# An antibody Fv against a charged helical surface of barrier-to-autointegration factor

A surface that mixes charged and nonpolar side chains poses a chemical problem for any binder: covering the nonpolar groups is favorable, but stripping water from the charges beside them is costly. The DNA-binding protein barrier-to-autointegration factor presents such a site, where two helices and their connecting loop place leucine and valine among aspartate, glutamate and lysine. The variants of an antibody Fv compared here were evaluated in silico, so structures and binding outcomes alike are computed rather than measured.

Target sequence: MTTSQKHRDFVAEPMGEKPVGSLAGIGEVLGKKLEDKGFDKAYVVLGQFLVLKKDEDLFREWLKDTCGANAKQSRDCFGCLREWCDAFL

Starting Fv: VH: QVQLVQSGAEVKKPGASVKVSCKAFGYTFTDFLIHWVRQAPGQGLEWVGWIYPKYGITRYAQKFQGRVTMTRDTSISTAYMELSRLRSDDTAVYYCARADEQINWAADSWGQGTMVTVSS VL: DIQMTQSPSSVSASVGDRVTIACQASQYIFNKLNWYQQRPGKAPQLLIYAAYNLQSGVPSRFSGSGSGTDFTLTINSLQPEDFATYYCQQDYTTLPTFGGGTKLEIK

A model of the two together, with the target as the first chain:
């Protein structure tokens, strides 16, 4: 599996108050769009991920619909959250 | 007021298909999951699958994989369940039910049920 | 799949009694457990969601408890209209499953 440094950094510790842009796949542009809709912290996006029961298809469609994530971006964000949940929940 | 209205009873022969409809009223159809649940006579509830109308995403119980298809038409707020290659043990009342994925996936409103009888 | 085991399969009780119905999950599901009531010839109705929360319009004599794998539905001061079958159902995964049901008969 190929993961970015951003992915590895995120899953290495509890997320605390990290901004949404700390999530793999979420850069400045997508992060701003998420912030505008009230998803300014990584834990708010985690909340939505959990509401969708960690389902890959549901979460990735939601992310695309909400901030315009492409296939790579939504896959990276999903994988980041899934791995974080496996480690800490 | 929230209401789910299902199509009428069906009598089918083994090997045929049936398509049950579920029309939603009183809420934004695309904001809620639609579950399909069946109940054979004298038996308990059995989950068949769900559809999320907003995206058209479905999940089916393993025993129905390959025989069930769930679809929707958002322009008329209607969900459909089609079950193919019917057998006598598919005889059951089929319910649709909605769930608010923002709170939990509990089925908070149910259709009246559609009796499907499969007999030779 | 997560298996949901209900007990007892049936129970008889008198009006005014306190009745408890048990539901056990085959794995940890936190509080992701719902209870439904089905009166004869009717569609099921949601009673309790997320283990503890009464659905709107449900009388306060109904309550839910438990977390993890072991859950209970309690009916305090049983009424004639409570004659029904009760089902638990997990929604922890995107493949929900029901318990086998508990039929409550009122003398």
């Amino acid at each position: 599996m190929t993961t970015s440094q951003k992915h590895r950094d995120f899953v290495a510790e509890p997320m605390g108050e990290k901004p949404v842009g700390s999530l793999a796949g979420i850069g400045e542009v997508l992060g701003k769009k998420l912030e505008d809709k009230g998803f300014d912290k990584a834990y708010v996006v985690l909340g939505q991920f959990l509401v969708l029961k960690k389902d890959e298809d549901l979460f990735r469609e939601w992310l695309k619909d909400t901030c315009g994530a492409n296939a790579k971006q939504s896959r990276d964000c999903f994988g980041c959250l899934r791995e974080w949940c496996d480690a800490f929940l | 007021q929230v209401q789910l209205v299902q199509s009428g009873a069906e009598v089918k022969k083994p090997g045929a298909s049936v398509k049950v409809s579920c029309k939603a009223f009183g809420y934004t159809f695309t904001d809620f999951l639609i579950h399909w649940v069946r109940q054979a006579p004298g038996q308990g509830l059995e989950w068949v699958g769900w559809i999320y109308p907003k995206y058209g995403i479905t999940r089916y119980a393993q025993k129905f994989q390959g025989r069930v298809t769930m679809t929707r038409d958002t322009s008329i707020s209607t969900a459909y369940m089609e079950l193919s290659r019917l057998r006598s043990d598919d005889t059951a009342v089929y319910y649709c039910a909605r769930a608010d994925e923002q709170i939990n996936w509990a089925a908070d409103s149910w259709g009246q049920g559609t009796m499907v009888t499969v007999s030779s | 799949d997560i298996q949901m085991t209900q007990s007892p399969s049936s129970v008889s009780a008198s009006v005014g009694d306190r009745v408890t119905i048990a539901c056990q999950a085959s794995q940890y599901i936190f509080n992701k457990l719902n209870w439904y009531q089905q009166r004869p010839g009717k569609a099921p109705q949601l009673l309790i969601y997320a283990a503890y929360n009464l659905q709107s319009g449900v009388p306060s004599r109904f309550s839910g408890s438990g977390s993890g794998t072991d859950f209970t539905l309690t009916i305090n001061s049983l009424q004639p209209e409570d004659f029904a079958t009760y089902y638990c159902q997990q929604d922890y995964t995107t493949l929900p499953t029901f318990g086998g049901g508990t039929k409550l008969e009122i003398k």

Residues are numbered sequentially along each chain, not by an antibody scheme. Each variant is made from the running best, initially the starting Fv, and compared with it.

## The heavy-chain loops CDR-H3 and CDR-H2

Heavy-chain Q102R is predicted to render the binder neither more nor less potent at binding the target. Gln102, in CDR-H3, only grazes target Gln48 and Val51, and arginine keeps just a marginal contact with Val51. The position seems too peripheral for the added length and charge to matter. The starting Fv remains the running best.

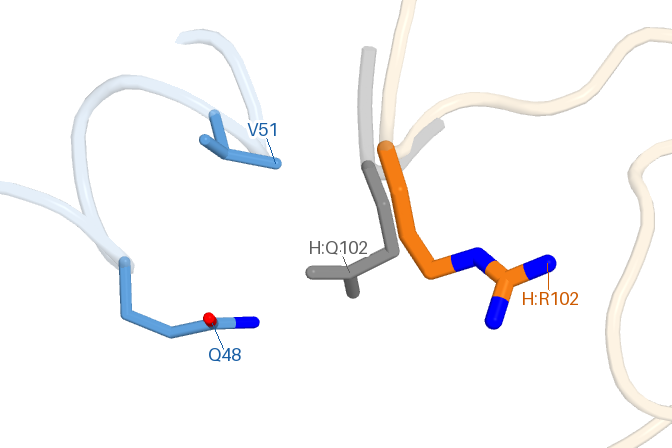
Heavy-chain Q102R beside target Gln48 and Val51, with the old side chain in gray, the new one in orange and target residues in blue. Only one of the repeated predictions is pictured each time, with dashes for its possible hydrogen bonds; the text follows the consensus of the predictions, so the two can differ.

Heavy-chain Y55N can be thought of as a large downgrade to predicted binding. The ring of Tyr55, in CDR-H2, rests against target Glu61, whereas the asparagine variant cannot be placed reliably on the target. A short amide probably cannot replace the broad packing surface of an aromatic ring. Tyrosine is retained.

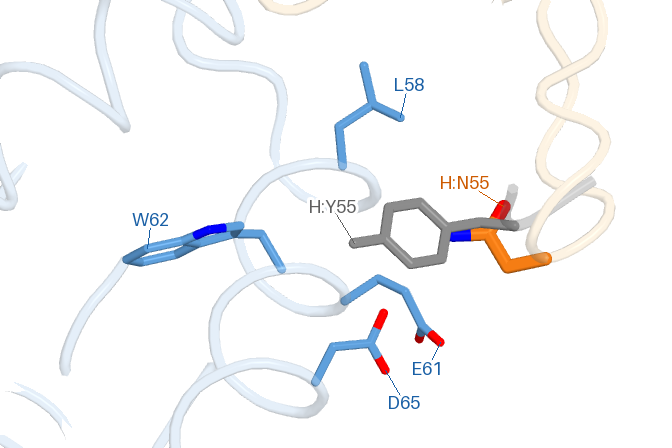
Heavy-chain Y55N with target Leu58, Glu61, Trp62 and Asp65.

If the binder takes on heavy-chain R59G, its engagement with the target is expected to be severely impaired. Arg59 of CDR-H2 forms salt bridges with target Asp55 and Asp57, neighboring carboxylates well suited to its broad guanidinium group. With glycine, no dependable binding geometry emerges. Loss of charge pairing is the likely cause, perhaps compounded by a more flexible backbone, and the swap is dropped.

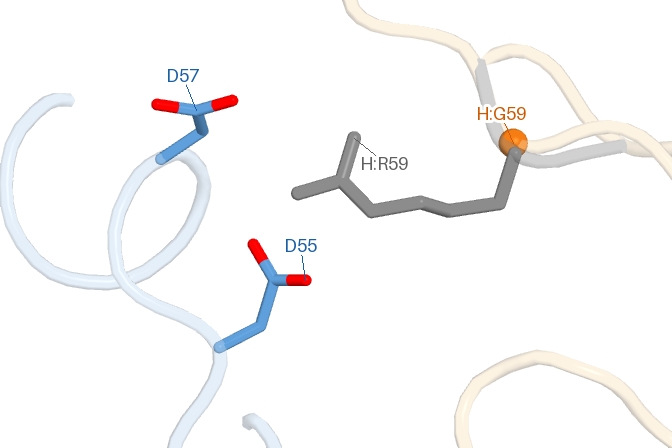
Heavy-chain R59G with target Asp55 and Asp57.

Following heavy-chain E101K+W105L, computed affinity decreases sharply relative to the running best. Within CDR-H3, Glu101 merely brushes target Val51 and Leu52, while Trp105 hydrogen-bonds to the backbone of target Val51 and lies against Leu52, Lys53 and Leu58. The variant has no well-defined bound arrangement. Leucine lacks both the breadth and the hydrogen-bond donor of the indole, but this pair cannot separate that loss from the charge reversal at position 101. Neither swap is kept.

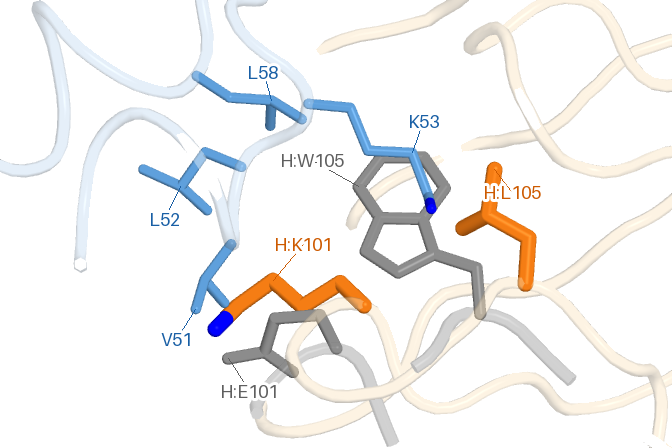
Heavy-chain E101K+W105L with target Val51, Leu52, Lys53 and Leu58.

## CDR-L3, CDR-H2 and the acidic stretch

In silico, light-chain T94N should raise affinity for the target substantially. Thr94, in CDR-L3, sits against target Lys53 and Asp55. Asparagine gives up the Lys53 contact but stays against Asp55 and adds a hydrogen bond to it, plausibly because its amide donor reaches farther than the threonine hydroxyl.

Nearby, heavy-chain Trp50 gains packing with target Asp55, and heavy-chain Arg59 with target Asp57. Light-chain Lys32 also comes close to target Lys53, a potentially repulsive pairing of like charges. The T94N variant becomes the running best.

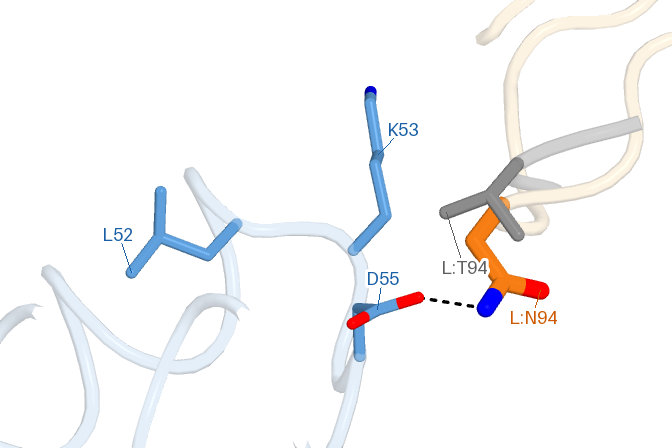
Light-chain T94N with target Leu52, Lys53 and Asp55.

Heavy-chain Y55R+R59I is predicted to render the binder far less potent at binding the target. These CDR-H2 swaps remove both the ring that meets target Glu61 and the arginine that bridges target Asp55 and Asp57, and the modelled complex becomes uncertain. An arginine at position 55 might seem suited to its acidic surroundings, but it does not rescue this combination. The share of each swap in the loss is unknown, and both are discarded.

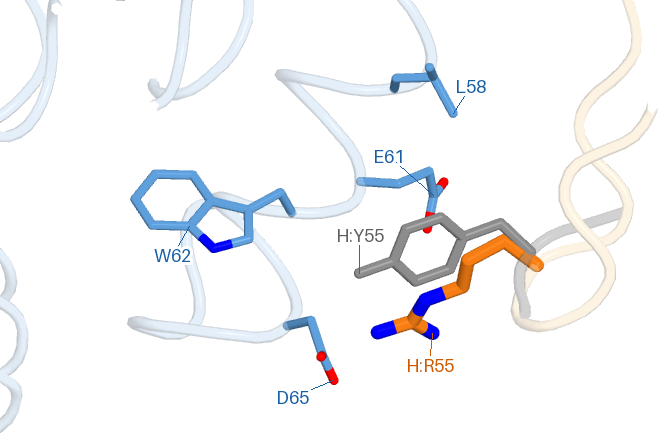
Heavy-chain Y55R, laid onto the earlier design's pose, with target Leu58, Glu61, Trp62 and Asp65.

Heavy-chain R59V is best regarded as a major downgrade to computed binding. Valine cannot reproduce the salt bridges to target Asp55 and Asp57, and no reliable placement is found. Since glycine and valine both fare badly, backbone flexibility alone is an unlikely explanation. The shared loss of a long, positively charged side chain fits better, and Arg59 stays.

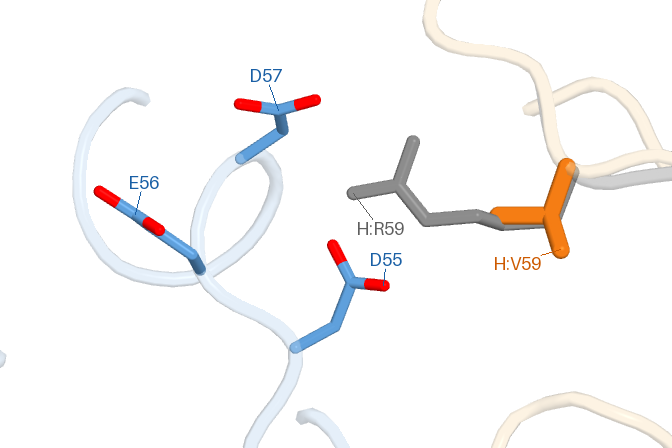
Heavy-chain R59V with target Asp55, Glu56 and Asp57.

## The CDR3 loops around target Lys53

If the binder takes on heavy-chain W105V, its modelled engagement with the target will likely be greatly impaired. Valine is too small to span target Leu52, Lys53 and Leu58 as tryptophan does, and its side chain offers no hydrogen bond to the Val51 backbone. The variant's position on the target is unresolved. Hydrophobic character alone appears insufficient here, and the running best is unchanged.

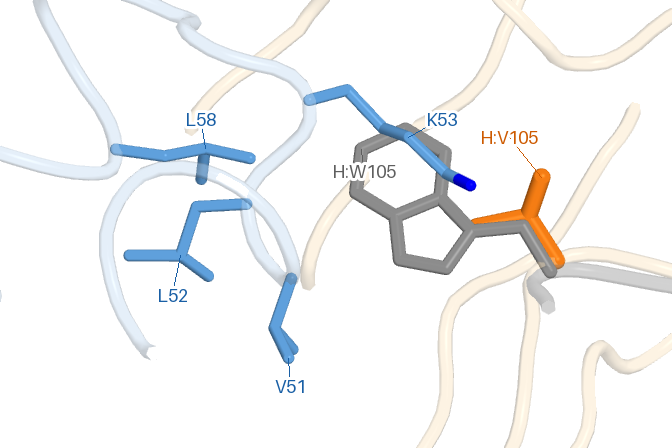
Heavy-chain W105V, superimposed on the earlier design's pose, with target Val51, Leu52, Lys53 and Leu58.

After light-chain Y92L+T93N, predicted affinity falls far below that of the running best. Both CDR-L3 residues make only glancing contacts, Tyr92 with target Lys53 and Lys54 and Thr93 with target Lys53, yet the variant yields no trustworthy complex. Those contacts do not explain so large an effect. One or both residues may help shape the loop, and neither swap is carried forward.

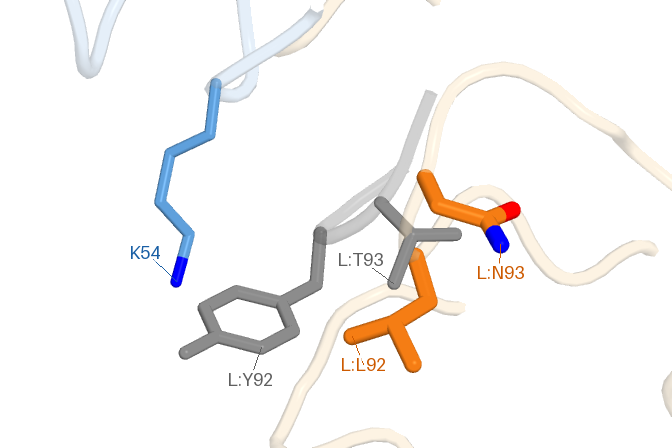
Light-chain Y92L+T93N with target Lys54.

## The surroundings of target Leu58 and Asp55

In silico, heavy-chain I57T should lower affinity markedly. Ile57, in CDR-H2, nestles against target Asp57, Leu58 and Glu61, while threonine leaves the binding mode uncertain. Both side chains are beta-branched, but threonine is shorter and more polar. It probably covers the leucine and the carbon portions of the acidic residues less well, so this result favors keeping isoleucine, and the running best stands.

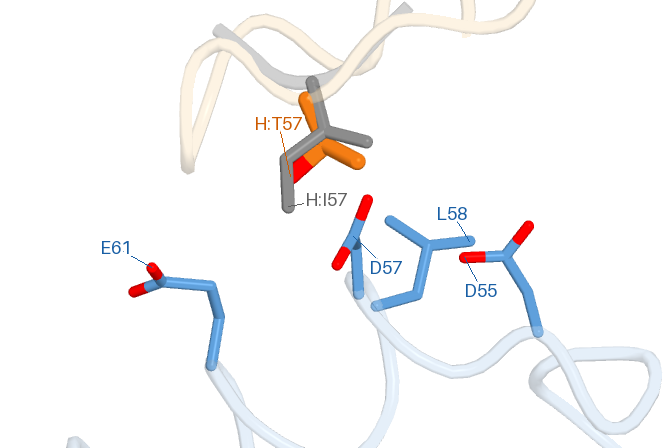
Heavy-chain I57T with target Asp55, Asp57, Leu58 and Glu61.

The combination heavy-chain Y52F + light-chain N94R renders the binder much less potent at binding, according to the prediction. Beforehand, Tyr52 of CDR-H2 leans on target Leu58 and light-chain Asn94 hydrogen-bonds to target Asp55; afterward, no contacts can be assigned with confidence. Arginine may be too long for the space that asparagine fills, or the tyrosine hydroxyl may matter. The variant cannot distinguish these possibilities and is set aside.

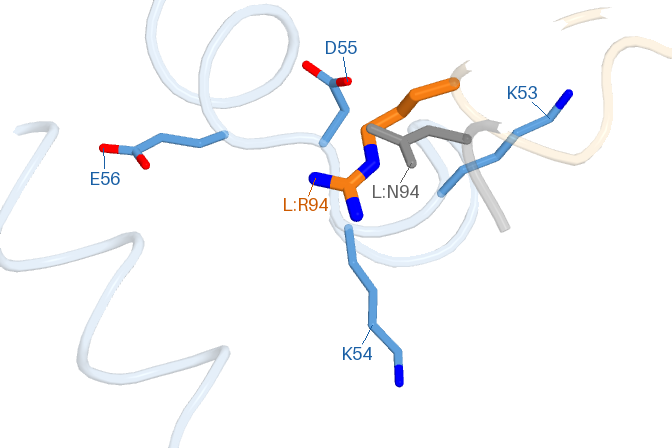
Light-chain N94R with target Lys53, Lys54, Asp55 and Glu56.

Heavy-chain E101I can be viewed as an upgrade to predicted binding. In the running best, this CDR-H3 glutamate only skims target Val51. Isoleucine lightly touches target Val51, Leu52 and Leu58, although a salt bridge between light-chain Asp91 and target Lys53 is lost. Because the new contacts are slight, the benefit may come mostly from removing a carboxylate from the edge of a nonpolar patch. E101I joins light-chain T94N in the running best.

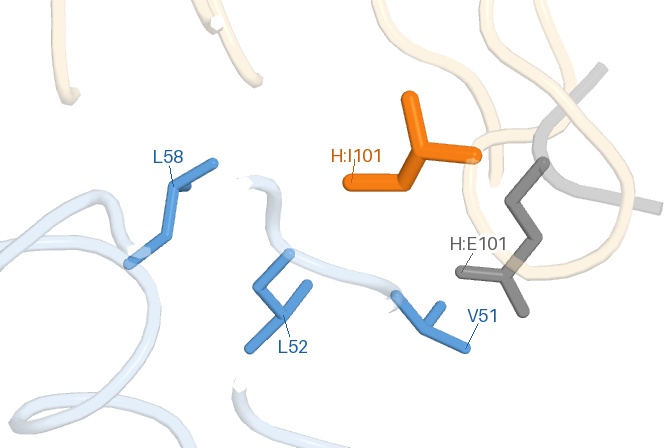
Heavy-chain E101I with target Val51, Leu52 and Leu58.

If the binder takes on heavy-chain Y52R, its engagement with the target is predicted to be strongly impaired. Arginine preserves the contact that tyrosine makes with target Leu58 and adds packing and a salt bridge with target Glu61. Heavy-chain Lys54 also settles against Glu61, and heavy-chain Ile101 against target Leu52.

However, heavy-chain Tyr55 loses its packing with target Trp62, and heavy-chain Trp105 loses its hydrogen bond to the target Val51 backbone. The new charge pair apparently comes at the price of disturbing more valuable interactions. Tyr52 is retained.

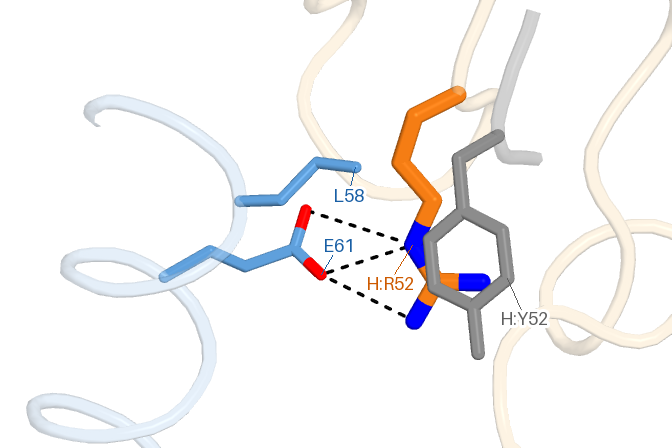
Heavy-chain Y52R with target Leu58 and Glu61.

Following heavy-chain W105V, now made in the design that carries Ile101, computed affinity decreases steeply from that of the running best. Here the new contacts can be read: valine still meets target Lys53 but loses Leu52, Leu58 and the hydrogen bond to the Val51 backbone. Heavy-chain Ile101 packs more closely against target Leu52 and Leu58, but this seems a poor substitute for the indole. The swap is again dropped.

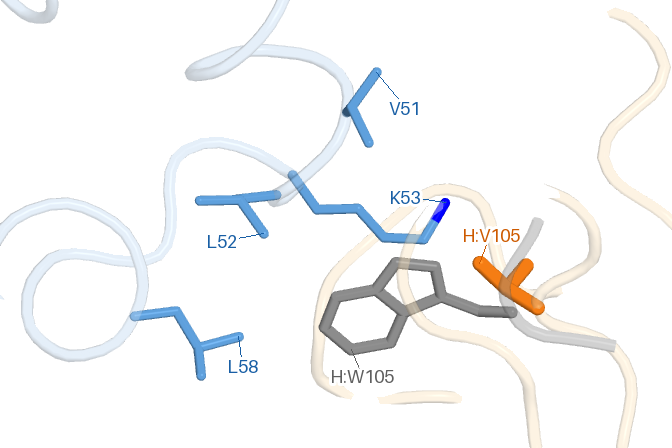
Heavy-chain W105V with target Val51, Leu52, Lys53 and Leu58.

## The flanks formed by CDR-L1 and CDR-H2

In silico, light-chain F30S+K32D should raise affinity for the target. Position 30 of CDR-L1 has no persistent target contact as either phenylalanine or serine. At position 32, a lysine that just reaches target Lys53 gives way to an aspartate that forms a salt bridge with it. Exchanging like charges for opposite ones is a plausible explanation, although no variant isolates either swap. Both enter the running best.

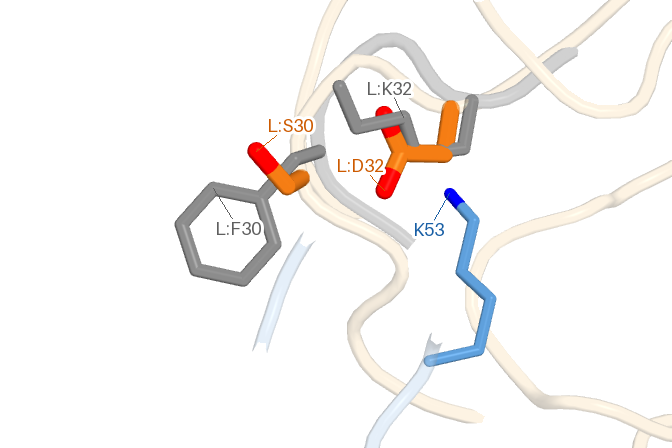
Light-chain F30S+K32D with target Lys53.

Heavy-chain Y55F is expected to leave the binder about equally potent at binding the target. In the running best, Tyr55 lies across target Glu61, Trp62 and Asp65 and hydrogen-bonds to Asp65. Phenylalanine keeps the packing and loses only the hydrogen bond. Together with the large loss for asparagine, this suggests that the ring matters more than its hydroxyl. The running best keeps tyrosine.

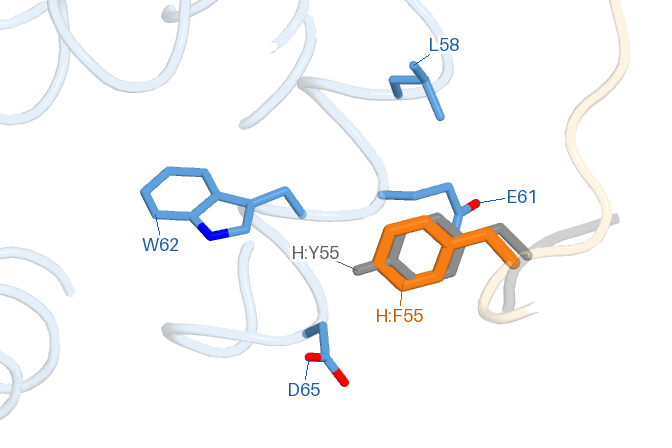
Heavy-chain Y55F with target Leu58, Glu61, Trp62 and Asp65.

## The interface as a whole

The best design overall carries heavy-chain E101I and light-chain F30S+K32D+T94N. Its predicted binding is far better than that of the starting Fv, and its interface is modelled with confidence.

Final Fv: VH: QVQLVQSGAEVKKPGASVKVSCKAFGYTFTDFLIHWVRQAPGQGLEWVGWIYPKYGITRYAQKFQGRVTMTRDTSISTAYMELSRLRSDDTAVYYCARADIQINWAADSWGQGTMVTVSS VL: DIQMTQSPSSVSASVGDRVTIACQASQYISNDLNWYQQRPGKAPQLLIYAAYNLQSGVPSRFSGSGSGTDFTLTINSLQPEDFATYYCQQDYTNLPTFGGGTKLEIK

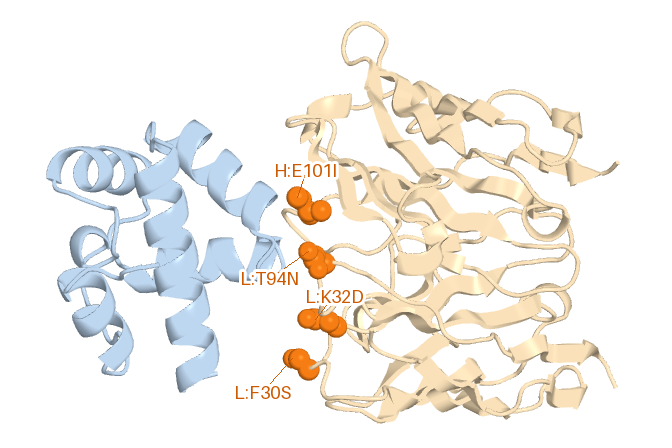
The whole final complex, with the target in pale blue, the binder in pale orange and side chains that differ from the start as orange spheres.

The predictions favor a binder that covers the target's nonpolar residues with large side chains. Heavy-chain Trp105 supplies both breadth and a hydrogen bond to the target backbone, while heavy-chain Trp50, Tyr52 and Ile57 gather around target Leu58, though Trp50 is untested. Heavy-chain position 55 does well with either tyrosine or phenylalanine, and position 101 prefers isoleucine to glutamate.

Around this core, the favored design gives target charges suitable partners: heavy-chain Arg59 for Asp55 and Asp57, light-chain Asn94 for Asp55, and light-chain Asp32, introduced together with Ser30, for Lys53. Heavy-chain Lys54 pairs with target Asp65, and light-chain Asp91 makes a backbone hydrogen bond with target Lys53, although neither is varied. The predictions argue against shrinking the heavy-chain side chains at 55, 57 or 105, removing the charge at 59, or introducing light-chain Y92L+T93N. They also disfavor arginine at heavy-chain position 52, where an added salt bridge comes with the loss of established contacts elsewhere.